# Shaping an antibody Fv against a sulfur carrier subunit

The target, the molybdopterin synthase sulfur carrier subunit from Pseudomonadota: MNPITVLYFGDLMARLQIGRESLRLPMSVKDVAGLMKLLAMRGGDWRAAFSQARATLRVTVNKQDAGFDAALQGGDEVAFIESVSI

The starting antibody Fv, with its heavy and light variable domains: VH: QVQLVQSGAEVKKPGASVKVSCKASGYDIADYGMNWVRQATGQGLEWMGGMIAEVGLTGYAQKFQGRVTMTTNTAISTAYMELSSLRSEDTAVYYCVRSPEGSDPSEKPYGIRPWGQGTLVTVSS VL: QSVLTQPPSASGTPGQRVTISCSGSSSNIGSTRVSWYQQLPGTAPKLLIYSNNKRPSGVPDRFSGSKSGTSASLAIGGLQSEDEADYYCAANDPSSPLPVVFGGGTRLTVL

The predicted pose of the binder on its target:
Amino acid sequence: MNPITVLYFGDLMARLQIGRESLRLPMSVKDVAGLMKLLAMRGGDWRAAFSQARATLRVTVNKQDAGFDAALQGGDEVAFIESVSI
Amino acid sequence: QVQLVQSGAEVKKPGASVKVSCKASGYDIADYGMNWVRQATGQGLEWMGGMIAEVGLTGYAQKFQGRVTMTTNTAISTAYMELSSLRSEDTAVYYCVRSPEGSDPSEKPYGIRPWGQGTLVTVSS
Amino acid sequence: QSVLTQPPSASGTPGQRVTISCSGSSSNIGSTRVSWYQQLPGTAPKLLIYSNNKRPSGVPDRFSGSKSGTSASLAIGGLQSEDEADYYCAANDPSSPLPVVFGGGTRLTVL
Repeated sequence: MNPITVLYFGDLMARLQIGRESLRLPMSVKDVAGLMKLLAMRGGDWRAAFSQARATLRVTVNKQDAGFDAALQGGDEVAFIESVSI
Repeated sequence: QVQLVQSGAEVKKPGASVKVSCKASGYDIADYGMNWVRQATGQGLEWMGGMIAEVGLTGYAQKFQGRVTMTTNTAISTAYMELSSLRSEDTAVYYCVRSPEGSDPSEKPYGIRPWGQGTLVTVSS
Repeated sequence: QSVLTQPPSASGTPGQRVTISCSGSSSNIGSTRVSWYQQLPGTAPKLLIYSNNKRPSGVPDRFSGSKSGTSASLAIGGLQSEDEADYYCAANDPSSPLPVVFGGGTRLTVL
């Protein structure tokens, strides 16, 4: 399976101490919500960041606004954006 | 190191448009958000809008919705803000400002907030 | 009309401590990080505090920030004449994409 690219912007990047990563999805992960559960399993700040949807959390898939039910496939770019400041 | 250099001062008549440029150096402009903030003489700072080109996000303050367009030409490392239907109230210094966080893992200082030098736009009849 | 409320002016004498308040709401200060900017006359603003209470390199430790509930505060200890400037707080409003909100600014006079 081709990996996906995951990007973290704003408050997420600062809290998680990472701006991007390449990630191979388990076959059981089919959408953004599944990816968020996978990331939350890392514990700590990851669980706090990804265990629940929030009105402040935005998602794009391949540069398009997306819902948490958006389907994912190998090669996709997924960005999580929360509280980008100046 | 990281620098934002804006285009020069402009004098416009009411009803015209202005397009201010902001040339970035020292980083990849696509990797960070770019914001536009203005300040009328003797007044406070006003956020106009911003964009993150890498992820396809653009947002404008409601006050400017329909009059402002923000774009980025990554090939020449330049962001643009265009404001149309100018009024005397639009007389201000316009700043570009890079967001502090982006997708570039090589940059560590979260406290760097580069501002352009400002562009005075005067709208008078 | 600013979304974040700051006193329009503040003053102090050299060596004193001054605080500048910034009041917002649960949707901005209450749920996002606060920054503070110093603007000397005729110049672009300069970052003074980020992430509520952190100082960038080159900012003296007599500048400090704090946040409680829906309010933030900038404290300037050991006040000096060069601290005479306008000060702005800033936060996000995540109710729409990428919105940044500023306070109306506080003009600090050093007497």

The target site includes the hydrophobic strand residues Leu7, Phe9, Ala79 and Ile81, a helix bearing Asp11 and Met13, and a tail running from Ser83 to Ile86. Arg20, Arg58, Lys63 and Glu77 add charge.

Binder residues are marked heavy or light, and numbering is sequential along each chain. All structures and binding effects here are computed, so experiments might show something different.

## Round 1: heavy Val55Ile

Problem: The starting design is our reference, meaning the best design so far. It has no reliable placement on the target, so the contacts of heavy Val55 in CDR-H2 are unknown. How does binding shift, if at all, with Val55Ile?

Solution: Predicted binding hardly shifts, and the reference stays. The extra carbon leaves the placement unsettled.

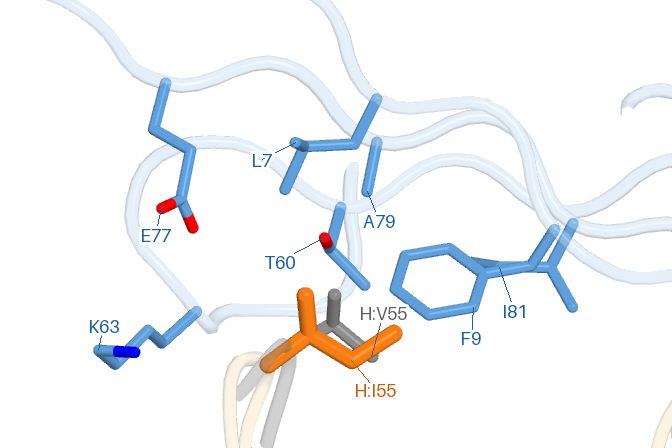
Heavy Val55Ile near target Phe9, Thr60, Ala79 and Ile81, with the old side chain gray, the new one orange and target residues blue. Dashes in these pictures mark polar contacts in a single prediction; the description keeps to bonds found in a majority of the models.

## Round 2: heavy Val55Gly

Problem: If heavy Val55Gly, which removes that side chain, were the only difference from the reference, would binding remain the same?

Solution: No, it is predicted to decrease, so valine stays. No dependable contacts explain this, though glycine may cost hydrophobic surface or loosen the loop.

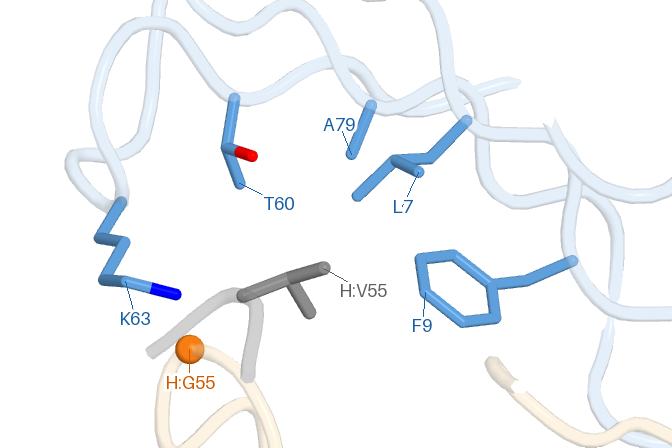
Heavy Val55Gly with target Leu7, Phe9, Thr60 and Ala79.

## Round 3: heavy Glu101Ser

Problem: Heavy Glu101 in CDR-H3 has no established partner. Would Glu101Ser, which shortens it and removes its charge, disrupt binding?

Solution: No, modelled binding looks undisturbed, and the reference is kept. The charge seems to matter little while the placement remains uncertain.

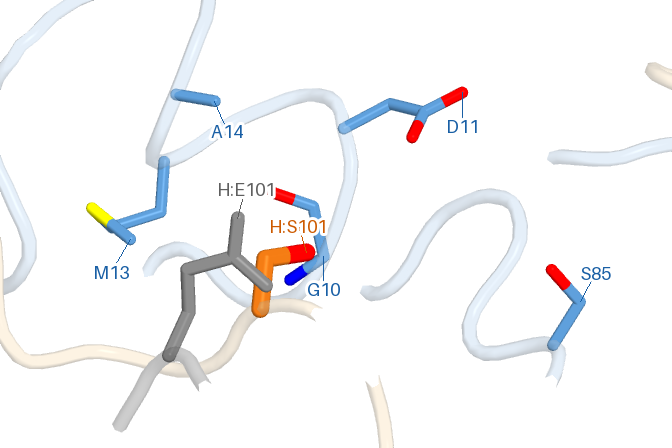
Heavy Glu101Ser with target Asp11, Met13 and Ser85.

## Round 4: heavy Leu57Gln

Problem: Heavy Leu57 lies in CDR-H2, its contacts undefined. Is it true that the polar replacement Leu57Gln would leave binding unaffected?

Solution: No, predicted binding drops, and leucine stays. The position may prefer a hydrophobic side chain, but there is no trustworthy complex to confirm it.

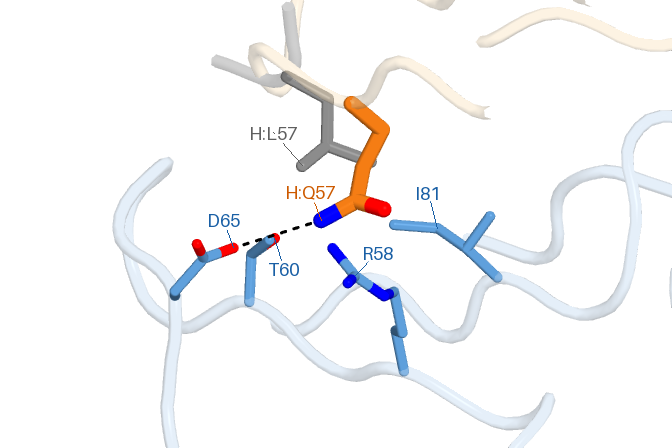
Heavy Leu57Gln with target Arg58, Thr60 and Ile81.

## Round 5: light Ser35Trp

Problem: Light Ser35 is a small CDR-L1 residue with no assignable contacts. Can you explain what Ser35Trp does to binding?

Solution: It leaves computed binding about unchanged and is not carried forward. The tryptophan does rest against target Ser85 and Ile86, which shows that gaining a contact need not improve a design.

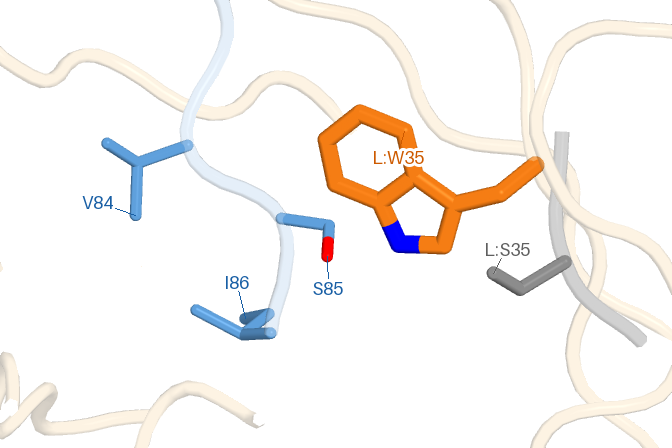
Light Ser35Trp with target Val84, Ser85 and Ile86.

## Round 6: heavy Leu57Tyr

Problem: The partners of heavy Leu57 in the reference are still unknown. Which way, if any, does binding shift with the aromatic replacement Leu57Tyr?

Solution: It shifts downward in the prediction, so leucine remains. The complex is again unresolved. Both tyrosine and glutamine add reach and a polar group, either of which may suit this spot poorly.

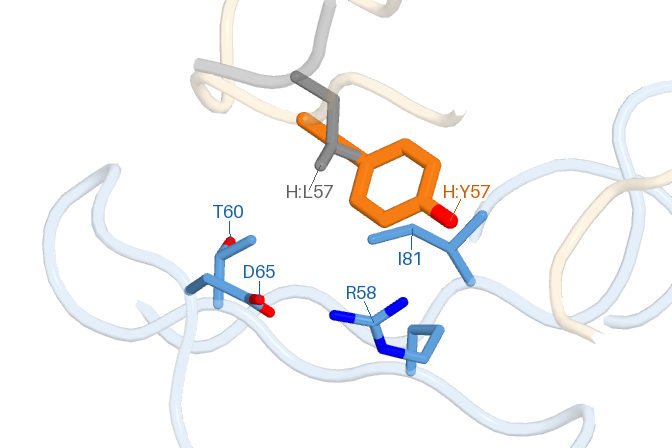
Heavy Leu57Tyr with target Arg58, Thr60, Asp65 and Ile81.

## Round 7: heavy Ile52Leu

Problem: Heavy Ile52, also in CDR-H2, cannot be placed against the target. With Ile52Leu as the only change, would binding stay the same?

Solution: No, it is expected to decrease, and isoleucine is kept. No contacts account for the loss. Because the residues are isomers, branching probably matters here.

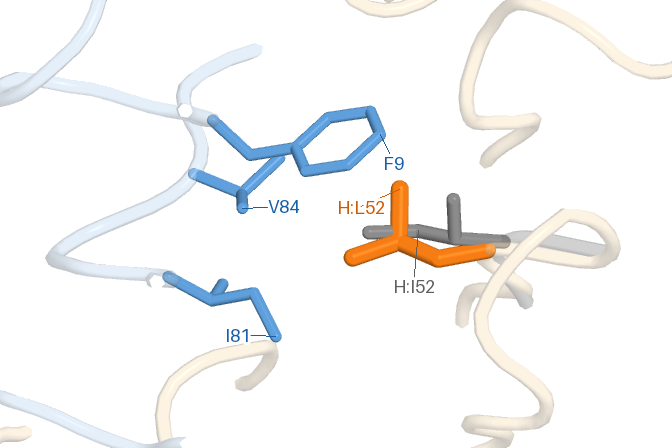
Heavy Ile52Leu with target Phe9, Ile81 and Val84.

## Round 8: heavy Gly102Glu

Problem: Heavy Gly102 sits in CDR-H3 without known contacts. Would adding an acidic side chain through Gly102Glu disrupt binding?

Solution: Yes, predicted binding suffers, so glycine stays. The loop may need its flexibility or tolerate the charge poorly, but the uncertain structure cannot tell us which.

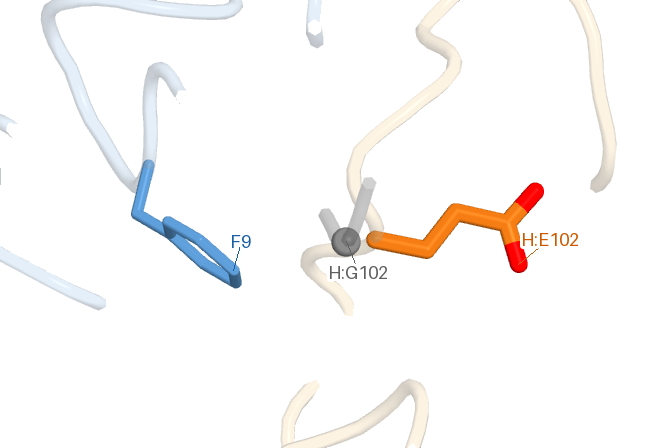
Heavy Gly102Glu with target Phe9.

## Round 9: heavy Ser103Thr

Problem: Heavy Ser103, next along CDR-H3, likewise has no defined partner. Is it true that Ser103Thr, which adds a methyl group, would leave binding unaffected?

Solution: No, modelled binding rises, and this design becomes the reference. The Fv now has a credible placement. Heavy Thr103 lies against target Phe9 and Gly19, and its backbone hydrogen-bonds to that of Gly19. The methyl may supply nonpolar surface beside the aromatic ring, while the branched side chain may steady the loop.

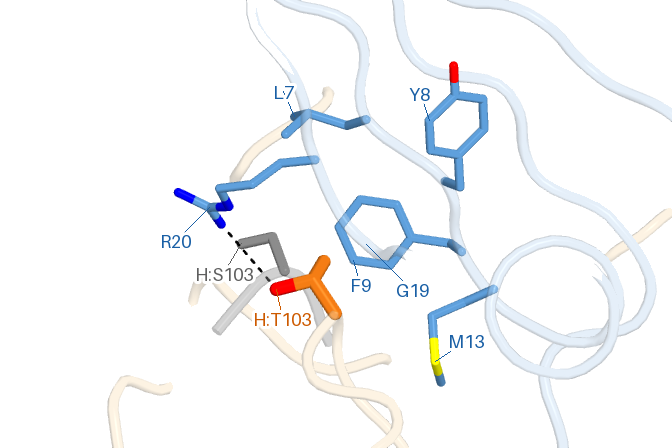
Heavy Ser103Thr with target Phe9, Met13, Gly19 and Arg20.

## Round 10: heavy Pro100Leu

Problem: In the new reference, heavy Pro100 of CDR-H3 rests on target Ser85 and Ile86. What does Pro100Leu do to binding?

Solution: It greatly enhances predicted binding and joins the reference. Heavy Leu100 keeps both partners and adds a hydrogen bond between its backbone and that of target Ser85. Proline lacks an amide hydrogen and restricts the backbone, so leucine probably lets the loop pair with the tail while staying hydrophobic beside Ile86.

This apparently outweighs the losses. Heavy Ser99 no longer hydrogen-bonds to the target Ser85 backbone, and heavy Pro105 leaves target Ile18.

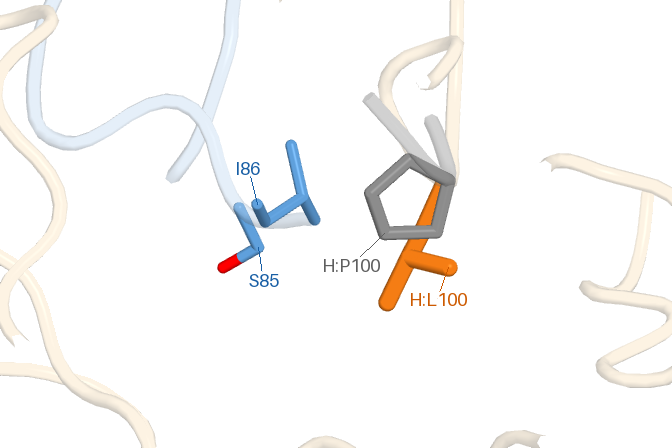
Heavy Pro100Leu with target Ser85 and Ile86.

## Round 11: light Ser96Gly

Problem: Light Ser96 in CDR-L3 only grazes target Arg58. Can you tell how binding shifts, if at all, with Ser96Gly?

Solution: Computed binding shifts upward, and the replacement is carried forward. The glycine brushes target Ala55, Thr56 and Arg58, while light Pro94 loses its contact with target Thr56. Such faint contacts hardly explain the gain. Glycine may instead let this proline-rich loop turn more comfortably.

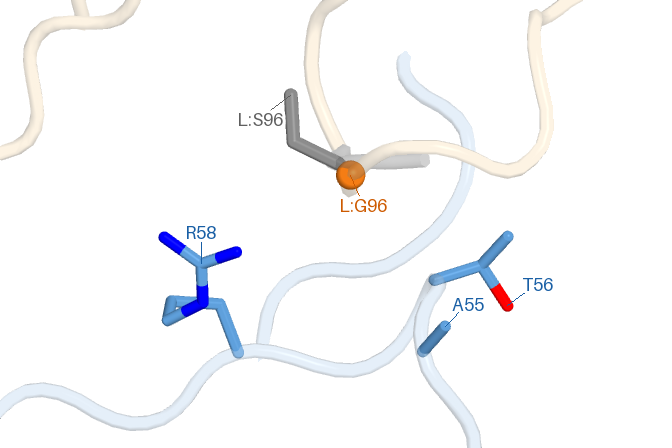
Light Ser96Gly with target Ala55, Thr56 and Arg58.

## Round 12: heavy Leu57Trp

Problem: Heavy Leu57 now sits against target Ile81. If Leu57Trp were the sole difference from the reference, would binding remain the same?

Solution: No, it is predicted to fall sharply, so leucine stays. Tryptophan touches target Thr60 as well as Ile81, and heavy Pro105 regains target Ile18, so the contacts alone do not explain the fall. Since glutamine and tyrosine also fare worse, a compact aliphatic side chain seems to fit best.

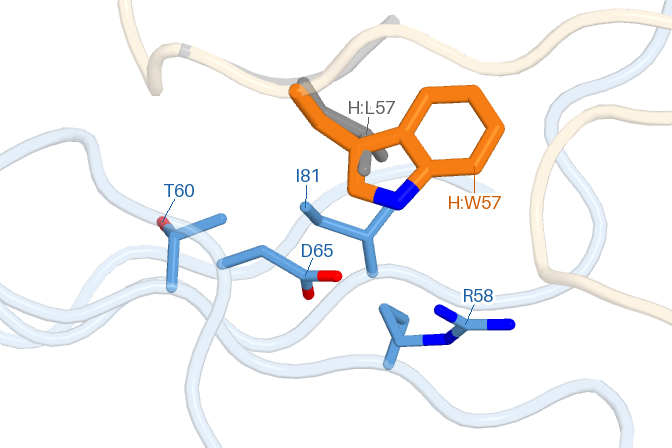
Heavy Leu57Trp with target Arg58, Thr60 and Ile81.

## Round 13: heavy Val55Ile

Problem: Heavy Val55 now nestles among target Phe9, Ala79 and Ile81, and its backbone hydrogen-bonds to target Thr60. Would Val55Ile disrupt binding in this setting?

Solution: Yes, modelled binding weakens, and valine is kept. Isoleucine retains the hydrophobic partners but loses the hydrogen bond, perhaps because its bulk nudges the backbone away. The same replacement is neutral in round 1, plausibly because that design has no settled fit to disturb.

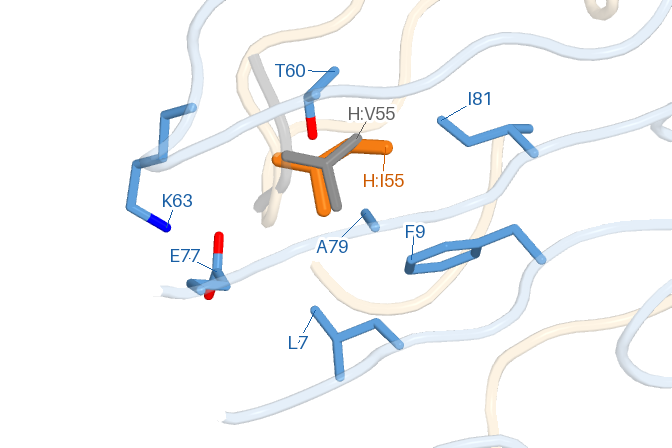
Heavy Val55Ile with target Phe9, Thr60, Ala79 and Ile81.

## Round 14: heavy Leu100Asp

Problem: Heavy Leu100 contacts target Ser85 and Ile86 and pairs with the Ser85 backbone. Is it true that Leu100Asp would leave binding unaffected?

Solution: No, predicted binding drops steeply, and the reference stands. Aspartate only skims target Ser85, giving up the backbone bond and Ile86. Heavy Thr103 also leaves target Gly19, and light Arg33 loses its bond to the target Ser83 backbone.

Heavy Arg113 gains contact with target Ser85 and Ile86, including a hydrogen bond to the latter's backbone, but this does not compensate. A short, charged side chain probably sits poorly beside the tail's hydrophobic end.

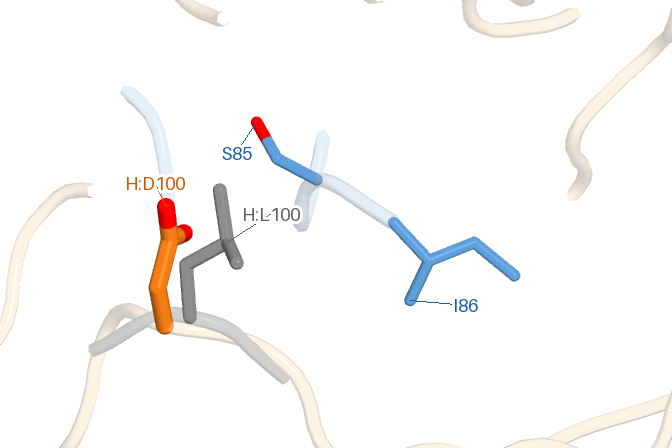
Heavy Leu100Asp with target Ser85 and Ile86.

## Round 15: heavy Glu54Leu

Problem: Heavy Glu54 in CDR-H2 touches target Leu7 and forms a salt bridge with target Arg20, but lies near the like charge of target Glu77. Its backbone hydrogen-bonds to target Lys63. What does Glu54Leu do to binding?

Solution: It leaves expected binding essentially unchanged, so glutamate stays. Leucine keeps the Leu7 contact and the Lys63 bond and also reaches target Phe9. Added packing and relief from repulsion may offset the lost salt bridge.

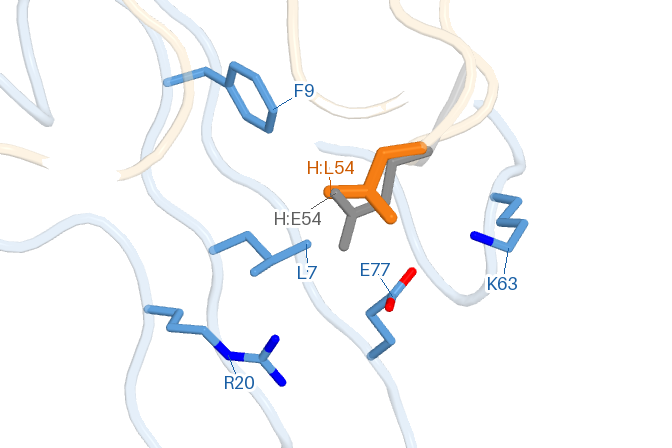
Heavy Glu54Leu with target Leu7, Phe9, Arg20, Lys63 and Glu77.

## Round 16: heavy Arg98Asn

Problem: Heavy Arg98, at the base of CDR-H3, makes only glancing contact with target Ile86. How does binding shift, if at all, with Arg98Asn?

Solution: Predicted binding shifts downward, and arginine is retained. Asparagine keeps the glancing contact, but heavy Val97 no longer rests on target Ile86. Meanwhile, heavy Pro105 gains target Ile18, and heavy Glu54 is no longer close to target Glu77. Arginine may act indirectly, holding the loop in a shape that cradles the tail.

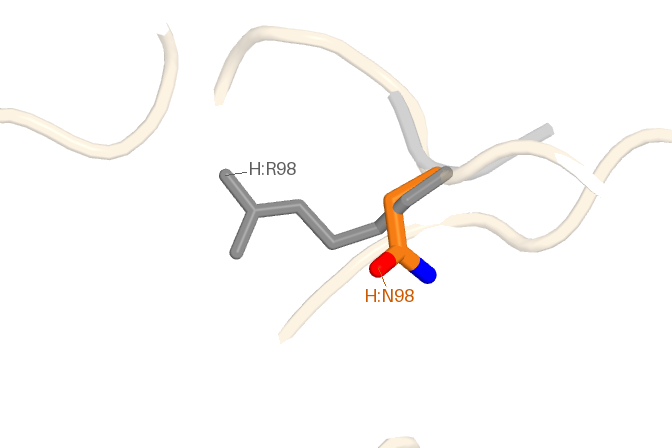
Heavy Arg98Asn, with no target residue near enough to be drawn.

## The resulting design

The best design carries heavy Ser103Thr + heavy Pro100Leu + light Ser96Gly. It is predicted to bind far better than the start, with a confidently modelled interface.

Its sequence: VH: QVQLVQSGAEVKKPGASVKVSCKASGYDIADYGMNWVRQATGQGLEWMGGMIAEVGLTGYAQKFQGRVTMTTNTAISTAYMELSSLRSEDTAVYYCVRSLEGTDPSEKPYGIRPWGQGTLVTVSS VL: QSVLTQPPSASGTPGQRVTISCSGSSSNIGSTRVSWYQQLPGTAPKLLIYSNNKRPSGVPDRFSGSKSGTSASLAIGGLQSEDEADYYCAANDPSGPLPVVFGGGTRLTVL

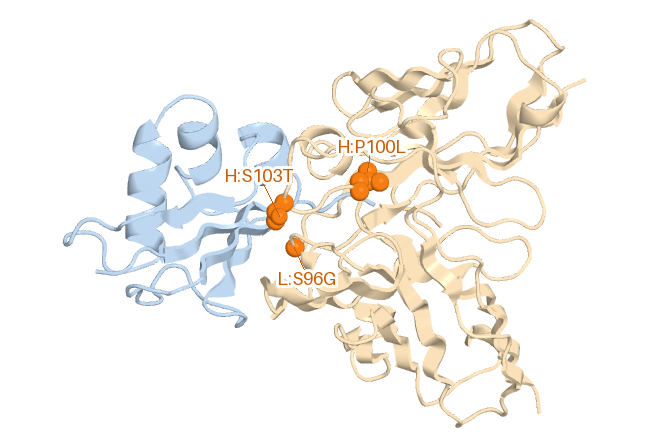
The whole final complex, with the target pale blue, the binder pale orange and the side chains that differ from the start as orange spheres.

## What this target wants from a binder

The predictions favor pairing with the backbone of the target's tail and surrounding its last residue with nonpolar surface. Heavy Leu100 does both, and proline or aspartate there fares far worse. Light Pro97, Arg33, Asn92 and Tyr37 also hydrogen-bond to the tail, and light Arg33 forms a salt bridge with target Asp11, although no round tests these residues.

On the hydrophobic strands, the predictions favor closely sized, branched side chains. Heavy Ile52 and Thr103 meet target Phe9, heavy Leu57 meets target Ile81, and heavy Val55 touches both. Heavy position 54 is more forgiving, accepting glutamate or leucine. Heavy Arg98, heavy Gly102 and light Gly96 are also preferred, probably for the loop shapes they allow.

The predictions argue against acidic residues at heavy 100 and 102, polar or aromatic residues at heavy 57, altered branching at heavy 52, and shrinking or enlarging heavy Val55. Here, fit appears to count for more than added bulk.